# Nanobody variants against bacterial YciH

The target is the bacterial stress response translation initiation inhibitor YciH.

Target sequence: MAKNSRLVYSSDTGRVPQPKKQAAAPTGDGIARVRREKKGRGGKTVTTISGLRLSAAELKTLASELKRKCGSGGSVVDGVIEIQGDKVDVVLAELAKRDYQAKRAGG

Starting nanobody, numbered sequentially along the chain: EVQLVESGGGLVQPGGSLTLSCAASGFTFSDYRMAWYRQAPGKKRELVAFIYRSGIPNYMDSVKGRFTISRDNAKNSVYLQMNSLRAEDTAVYYCAAGLRGGPYDSWGQGTLVTVSS

Predicted starting complex, target first:
């Protein structure tokens, strides 16, 4: 019998929209990890936000708000928000306003 | 034991108004963001509005300007004021609670809103 896991119950047993990138414990930790990274040819700087376990609609809303506050482009892929540029400090401030736990990760 | 109990649903004419309430118990309500979802017959359950612990609200485009979400942490309650109701707002409305950046793990049983002439 399923262990009262919300994953099995709330998302059906089939093609669960739960992100494959969430490999953490069943509940996840819900703490945002805000990381400056270099991506692509040329090493372009991006800021990524991972670790939140929001619904897809909420992630889209948050990403839109962050893009607006940062004045830059971005996207959501597999539950990770990506913002162009080095926007770690702005992102941490905006997450704190929304009472999310967040930490700077990586360099 | 965690419980969310919705109330206030009913039959209302187009253009009318209705207030939904959701009473929470069994957890520290002020630590949770709260949401209203709805599910119309034959459709997926969809987010309508959510409200942060701080009281900052957010609305999906389909309801913005017509619906207002609010919370009262002293009463462990969240509300949805629905104005200018339309036939497409007909659905079962669910209250949901999620701890900070976590998923919505607690759900009510729903309250039916029918908008019909």
């Amino acid at each position: 019998m399923a262990k009262n896991s919300r994953l099995v119950y709330s998302s059906d047993t089939g093609r669960v929209p739960q992100p494959k990138k969430q490999a953490a414990a069943p509940t996840g930790d819900g703490i945002a990890r805000v990381r400056r990274e270099k991506k692509g040819r040329g090493g372009k700087t991006v800021t990524t936000i991972s670790g939140l376990r929001l619904s897809a609609a909420e992630l889209k809303t948050l990403a839109s708000e962050l893009k607006r506050k940062c004045g830059s482009g971005g996207s959501v892929v597999d539950g990770v928000i990506e913002i162009q540029g080095d926007k770690v400090d702005v992102v941490l401030a905006e997450l704190a306003k929304r009472d999310y736990q967040a930490k700077r990760a990586g360099g | 034991e965690v419980q969310l109990v919705e109330s206030g649903g009913g039959l209302v004419q187009p253009g009318g108004s209705l207030t939904l309430s959701c009473a929470a118990s069994g957890f520290t309500f002020s630590d949770y963001r709260m949401a209203w979802y709805r599910q119309a017959p034959g459709k997926k359950r969809e987010l309508v509005a959510f409200i942060y612990r701080s009281g900052i609200p957010n609305y999906m485009d389909s309801v913005k300007g017509r619906f207002t979400i609010s919370r009262d942490n002293a009463k462990n309650s969240v509300y949805l004021q629905m104005n200018s109701l339309r036939a497409e707002d007909t659905a079962v409305y669910y209250c949901a609670a999620g701890l900070r950046g976590g998923p919505y793990d607690s759900w009510g049983q729903g309250t039916l809103v029918t908008v019909s002439s």

Every statement about binding here comes from a prediction of the interface, with structures and outcomes alike computed rather than measured.

## CDR1, CDR3 and the target's Glu58

Trial 1 applies R33Y, G101D and D105Y to the starting design, and the variant is predicted to bind far more weakly. The binder's Arg33, in CDR1, forms a salt bridge with Glu58 on a target helix, which a neutral tyrosine cannot reproduce. In CDR3, Gly101 makes a backbone-to-backbone hydrogen bond with the target's Arg53, while Asp105 has no consistent partner. The variant cannot be placed reliably on the target, so losing the charge pair and crowding the backbone contact are only plausible explanations.

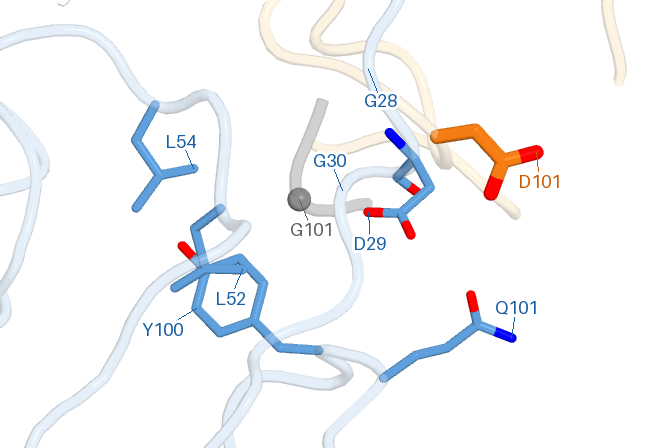
G101D, with the variant laid onto the earlier pose, showing the old residue in gray, the new one in orange and target residues including Asp29, Leu52 and Leu54 in blue. These views use one predicted model apiece and draw its polar contacts as dashes; the text goes by what most predictions agree on, which may be fewer bonds.

Trial 2 combines R100H, Y104E and D105Y, all in CDR3, and is predicted to diminish binding. In the running best, the binder's Arg100 lies against the target's Gln101, and its Tyr104 both touches and hydrogen-bonds to the target's Glu58. Glutamate at 104 removes the ring and could put one negative charge beside another, although no trustworthy pose confirms this.

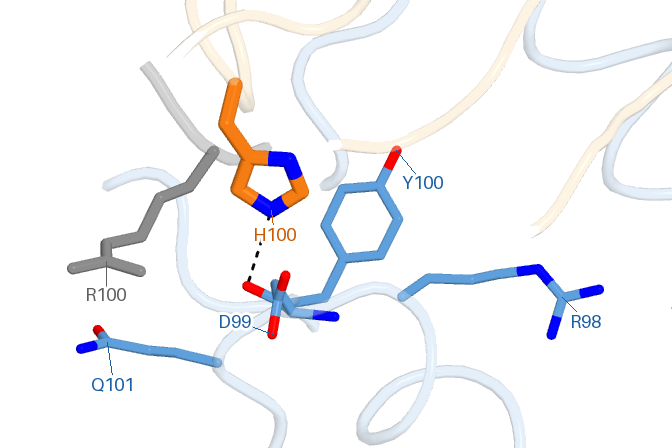
R100H beside the target's Arg98, Asp99, Tyr100 and Gln101.

Trial 3 makes I56L, R100G and G102I, a set predicted to be damaging. Two of the original residues make only glancing contact: CDR2's Ile56 with the target's Lys97, and CDR3's Gly102 with the target's Gly30, Arg53 and Leu54. Glycine at 100 deletes the side chain that meets the target's Gln101, and a branched isoleucine at 102 restricts the backbone. Together they may reshape CDR3, but the new arrangement is uncertain.

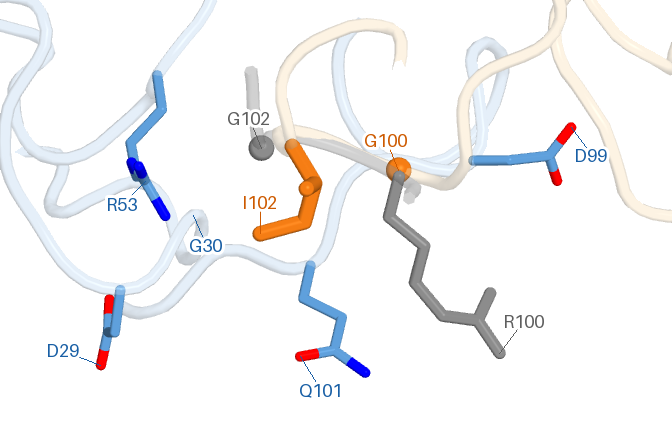
R100G and G102I with the target's Asp29, Gly30, Arg53, Asp99 and Gln101.

In trial 4, R33Y and Y104L are predicted to diminish binding sharply. Both original binder residues engage the target's Glu58, one through charge and the other through a hydroxyl. Tyrosine has no positive charge and leucine has no side-chain donor, so that carboxylate probably loses two polar interactions at once. The variant has no dependable pose.

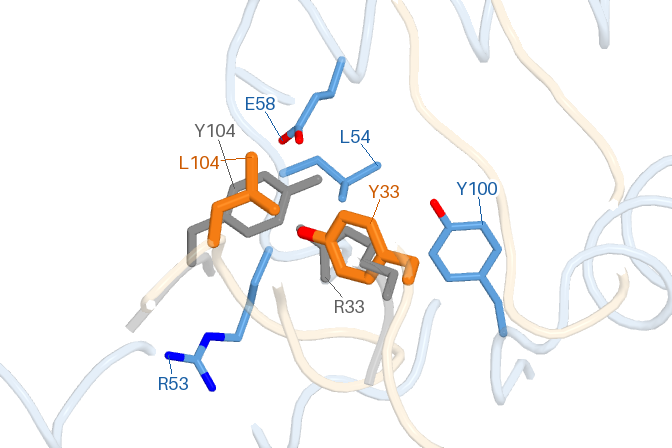
R33Y and Y104L near the target's Arg53, Leu54, Glu58 and Tyr100.

## CDR2, the target's helices and its Asp99 loop

With R53H, N58G and P103G, the trial 5 variant is predicted to bind much more weakly. Both chains have an Arg53: the binder's forms a salt bridge from CDR2 to the target's Asp99, while the target's rests against the binder's Pro103. Histidine is shorter than arginine and mostly neutral, so it is unlikely to keep that bridge. The glycines remove the proline ring and the Asn58 side chain that meets the target's Thr61. Without a reliable model of the complex, any of these losses could be responsible.

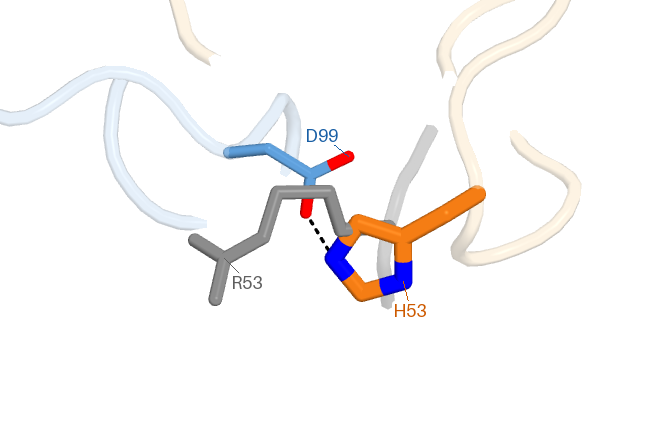
The binder's R53H opposite the target's Asp99.

Trial 6 pairs N58S with D105W and is predicted to be damaging. Serine is shorter than the binder's Asn58 and may not reach the target's Thr61. Tryptophan brings a large hydrophobic ring to a CDR3 position that has no stable contact in the running best. The variant's placement is unclear, and the contacts do little to explain the outcome.

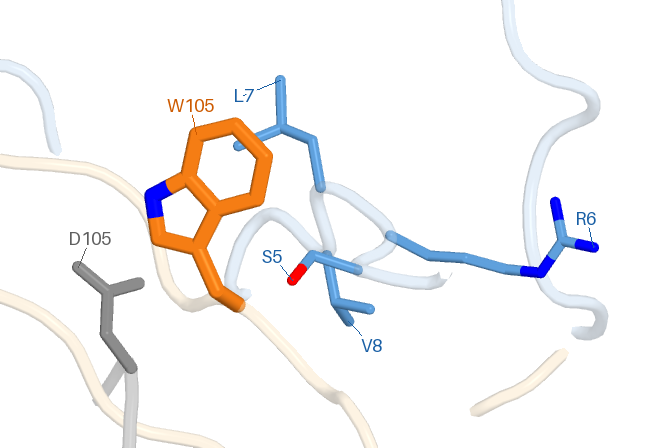
D105W with the target's Ser5, Arg6, Leu7 and Val8.

Trial 7 introduces Y52W, S54H and N58K, which are predicted to diminish binding greatly. The binder's Tyr52 nestles against the target's Arg98 and Tyr100, where a helix gives way to a loop, and its Ser54 just brushes the target's Lys97 and Asp99. All three replacements enlarge CDR2 side chains, including the one facing the target's Thr61. Crowding is a reasonable guess, though no convincing pose emerges to show it.

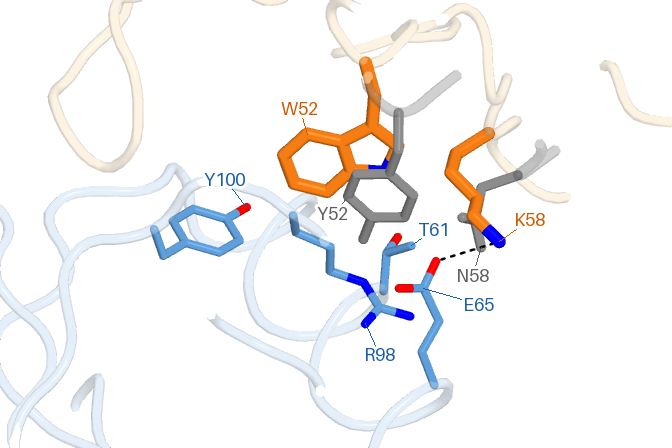
Y52W and N58K among the target's Thr61, Glu65, Arg98 and Tyr100.

The trial 8 variant, carrying F50H and R100A, is predicted to bind more weakly. Phe50 in CDR2 covers the target's Glu58 and Thr61, about one helical turn apart. Histidine keeps a ring but is smaller and more polar, so it may cover that surface less well. Alanine at 100 also gives up most of the side chain that reaches the target's Gln101. The new contacts remain unresolved.

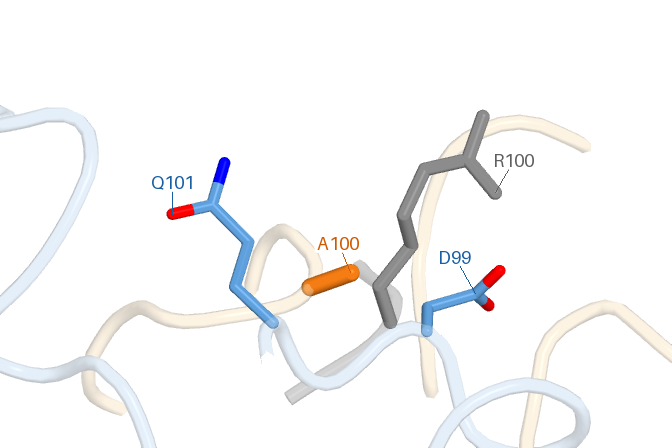
R100A beside the target's Asp99 and Gln101.

Trial 9 tests F50H, S54K and G101W, and the combination is predicted to diminish binding. Besides changing the ring over the target's helix, it puts a lysine near the target's Lys97 and Asp99, where either repulsion or attraction is possible. Tryptophan at 101 could still hydrogen-bond through its backbone, but its bulk may keep it from approaching the target's Arg53. The modelled complex is too uncertain to say.

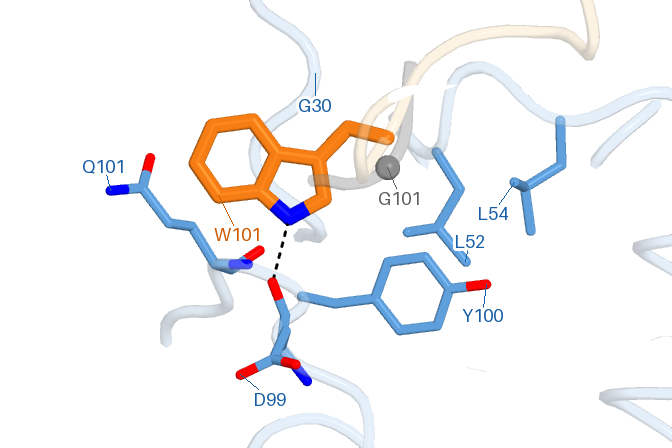
G101W with target residues including Gly30, Leu52, Leu54 and Tyr100.

In trial 10, R33M, F50K and R53H are predicted to be severely damaging. They remove the binder arginines behind both salt bridges, to the target's Glu58 and Asp99. Methionine retains some of arginine's length but none of its charge. Lysine at 50 adds a positive charge near the target's Glu58 at the expense of an aromatic face, and apparently cannot compensate. No well-defined pose results.

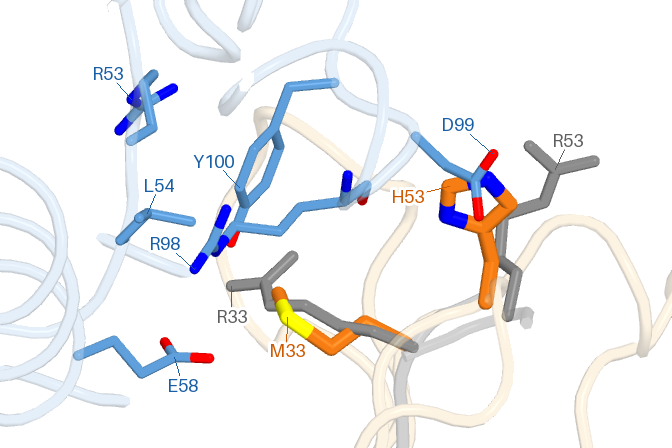
The binder's R53H and R33M, laid onto the earlier pose, with target residues including Glu58 and Asp99.

## CDR3 and the target's loops at Gly30 and Arg53

Trial 11 makes F50R and G102E, giving a variant predicted to bind far more weakly. Arginine might look like a natural partner for the target's Glu58, but the binder's Arg33 already fills that role. A second cation could repel it while sacrificing the packing of Phe50. Glutamate at 102 also adds charge where glycine only skims the target's loops. With no credible pose, the two effects stay speculative.

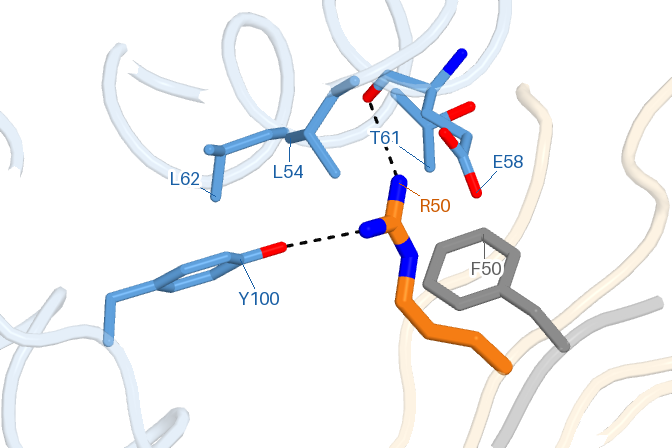
F50R near the target's Leu54, Glu58, Thr61, Leu62 and Tyr100.

Trial 12 brings together R53N, R100V and P103Y and is predicted to diminish binding steeply. Asparagine is short and uncharged, so the binder loses its salt bridge to the target's Asp99. In CDR3, valine shortens the residue facing the target's Gln101, and tyrosine replaces the compact proline beside the target's Arg53. Where the new side chains settle is not established.

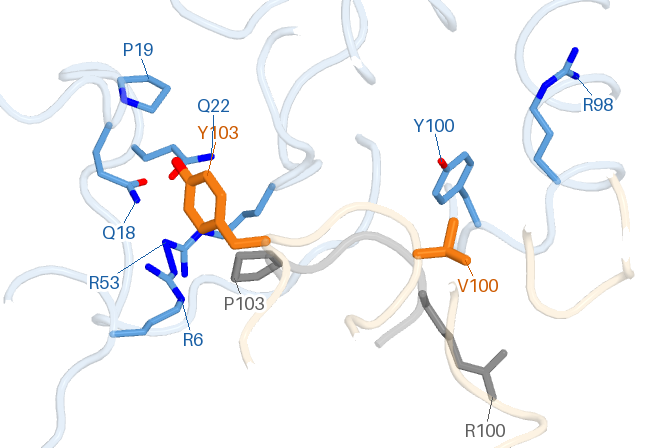
R100V and P103Y, laid onto the earlier pose, with target residues including Arg53, Arg98 and Tyr100.

The edits in trial 13 are F50R, G102V and P103D, and they are predicted to be highly damaging. Aspartate at 103 could in principle pair with the target's Arg53, but no reliable pose supports that, and it gives up the proline's packing and rigidity. Because trial 11 also contains F50R, suspicion falls on losing the binder's Phe50, although neither trial isolates it.

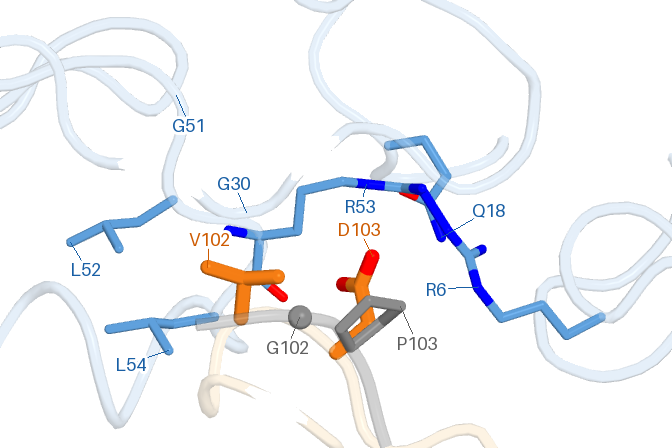
P103D and G102V, laid onto the earlier pose, with target residues including Gly30, Leu52, Arg53 and Leu54.

Trial 14 uses R100Y, G102Y and Y104F, and this variant is predicted to bind more weakly. Phenylalanine keeps the ring of the binder's Tyr104 but lacks the hydroxyl that bonds to the target's Glu58. That is the clearest chemical loss, yet CDR3 must also accommodate two new rings, and the uncertain pose leaves their effect open.

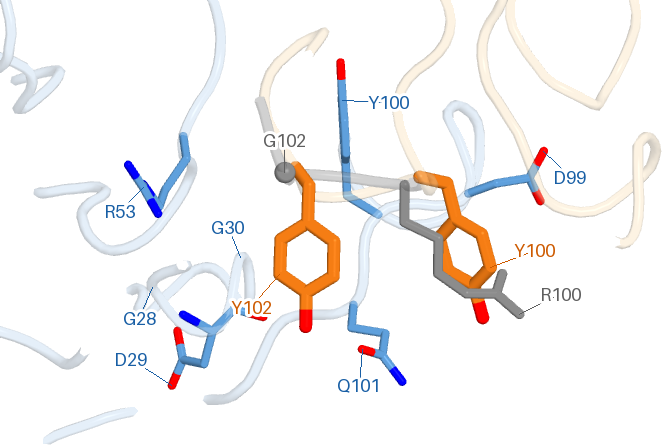
R100Y and G102Y, laid onto the earlier pose, with target residues including Asp29, Gly30, Arg53 and Asp99.

In trial 15, R100Y and D105R are predicted to diminish binding. A broad ring replaces the flexible arginine beside the target's Gln101, and the charge at binder position 105 reverses. Since Asp105 has no lasting target contact and the variant cannot be positioned with confidence, the contacts offer no clear cause. The starting design is still the running best.

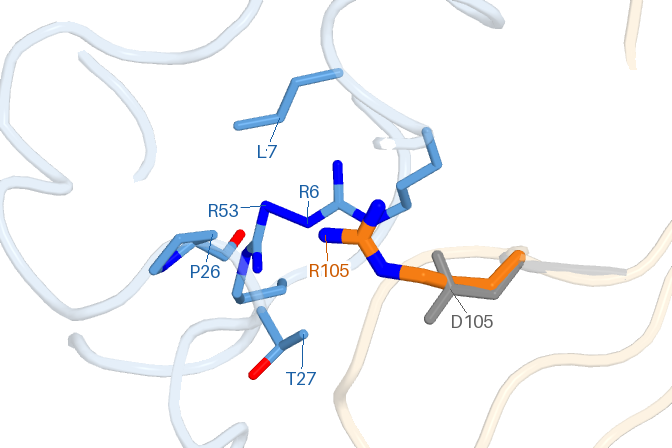
D105R, laid onto the earlier pose, with the target's Arg6, Leu7, Pro26, Thr27 and Arg53.

Trial 16 pairs R100P with G102Y and is predicted to boost binding. The pose shifts, and the binder's Pro100 sits against the target's Asp99 and Tyr100, whereas the arginine met Gln101. The binder's Tyr102 turns a marginal contact into packing with the target's Asp29, Gly30 and Arg53, plus a hydrogen bond to the Asp29 backbone.

Proline may hold CDR3 in a shape that suits these loops. G102Y also appears in trial 14, so it does not guarantee a gain, and the credit belongs to the pair. Both edits enter the running best.

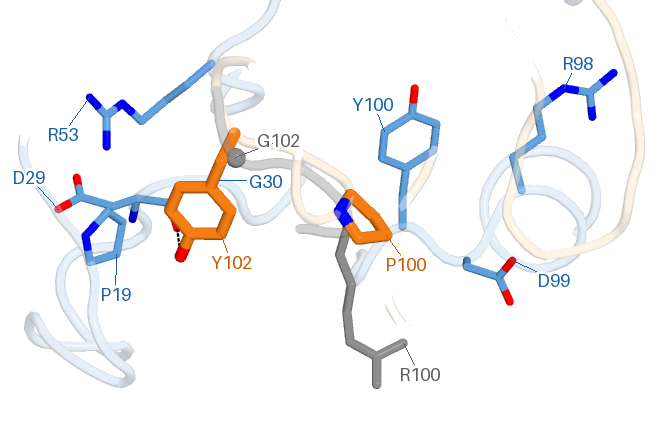
G102Y and R100P, with the old binder laid onto the new pose, near target residues including Asp29, Gly30, Arg53, Asp99 and Tyr100.

Trial 17 adds P57T, Y102L and P103V, and the result is predicted to bind more tightly than the running best. The binder's Leu102 keeps contact with the target's Arg53 but gives up the tyrosine's contacts with Asp29 and Gly30. Val103 still lies against that arginine and gains a backbone-to-backbone hydrogen bond with it, possibly because valine has the amide hydrogen that proline lacks.

Binder position 57 has no regular partner before or after. The pose shifts again, however, and nearby Ser54 gains a backbone hydrogen bond to the target's Asp99 while Ile56 settles against the target's Lys97. Better seating of CDR2 may therefore contribute. All three edits are carried forward.

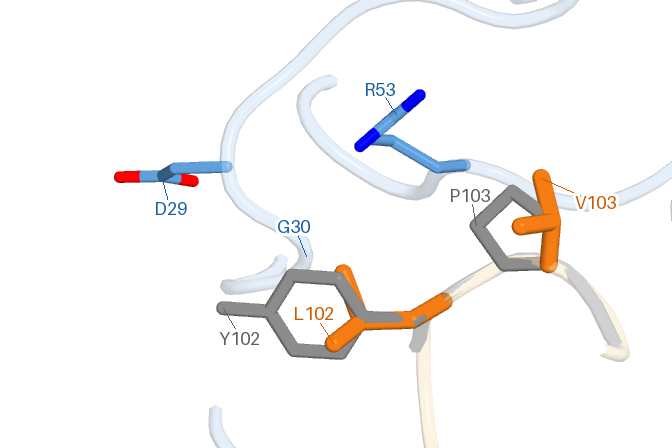
Y102L and P103V, with the old binder laid onto the new pose, beside the target's Asp29, Gly30 and Arg53.

In trial 18, T57A and V103P are predicted to be advantageous. The binder's restored Pro103 rests against the target's Arg53 without valine's hydrogen bond, and Leu102 loses its packing on that residue. Alanine at 57, like threonine, makes no persistent contact. These changes do not explain the gain, which might instead reflect loop rigidity or shape. Both edits join the running best.

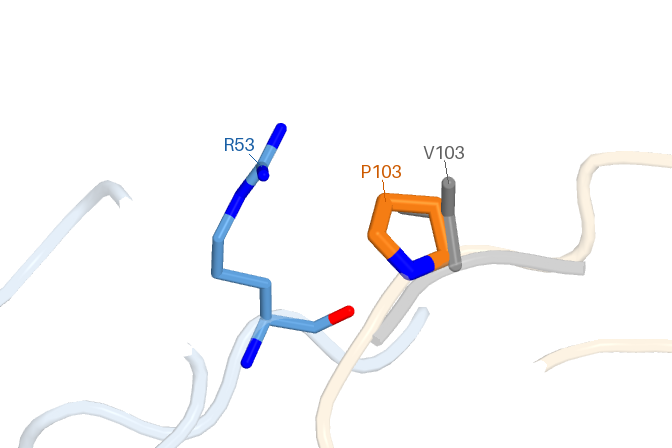
V103P next to the target's Arg53.

## Binder positions 33 and 58

Trial 19 makes R33H and N58Y, which are predicted to diminish binding drastically. The nanobody adopts a different pose. Its His33 hydrogen-bonds to the backbone of the target's Arg53, and the salt bridge to Glu58 is gone. Its Tyr58 lies against the target's Gln22, Ala25 and Pro26, whereas asparagine touched Thr61. The new contacts seem a poor exchange for those on the helix, and neither edit is kept.

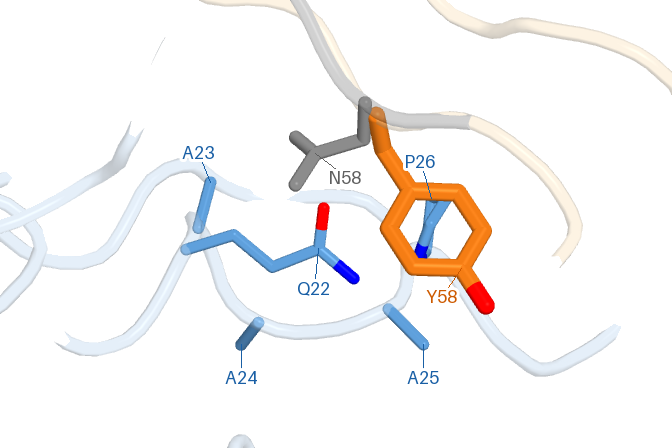
N58Y, with the old binder laid onto the new pose, beside target residues Gln22 through Pro26.

## The interface as a whole

The best design overall comes from trial 18: EVQLVESGGGLVQPGGSLTLSCAASGFTFSDYRMAWYRQAPGKKRELVAFIYRSGIANYMDSVKGRFTISRDNAKNSVYLQMNSLRAEDTAVYYCAAGLPGLPYDSWGQGTLVTVSS

It differs from the start by P57A, R100P and G102L and is predicted to bind far more tightly, with moderate confidence in the modelled interface.

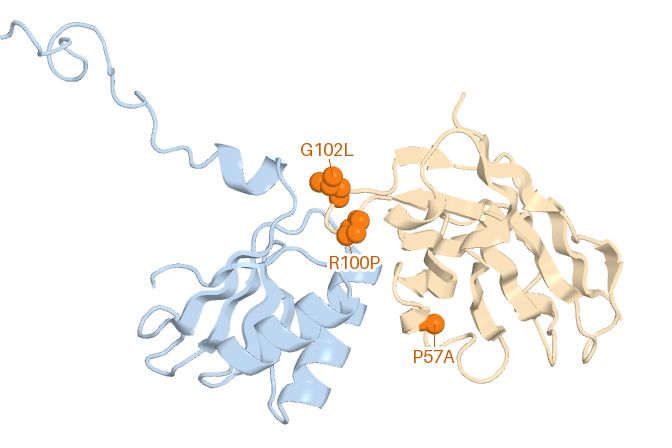
The whole final complex, with the target in pale blue, the binder in pale orange and side chains that differ from the start as orange spheres.

At the target's Glu58 helix, the predictions favor a binder with a long cation at 33, a hydroxyl-bearing ring at 104 and a nonpolar ring at 50. Arg33 supplies the salt bridge, Tyr104 the hydrogen bond and Phe50 the cover. Around them, the binder's Asn58 and framework Met60 meet the target's Thr61, and framework Leu47 meets the target's Ala57 and Glu58.

Along the target's Lys97 to Tyr100, they favor retaining CDR2's contact residues. The binder's Tyr52 lies against the target's Arg98 and Tyr100 and hydrogen-bonds to the latter. Its Arg53 and small Ser54 make backbone hydrogen bonds to the target's Asp99, while Ser54 and hydrophobic Ile56 engage Lys97. The starting salt bridge to Asp99 is absent from the final model, so the value of the binder's Arg53 need not lie in its charge.

In CDR3, they favor Pro100 against the target's Asp99, Gly101 bonded to the backbone of the target's Arg53, and compact Pro103 against that same arginine. Position 102 accepts tyrosine or leucine in designs that contain Pro100.

The predictions most strongly disfavor combinations that replace the binder's Arg33 or Arg53 or put a positive charge at 50. They also disfavor those that remove the Tyr104 hydroxyl, enlarge Gly101 or replace Asn58. Since every trial changes several residues, these preferences are inferred from combinations, and their common theme is to preserve the partners of the target's Glu58 while adjusting the shape of CDR3.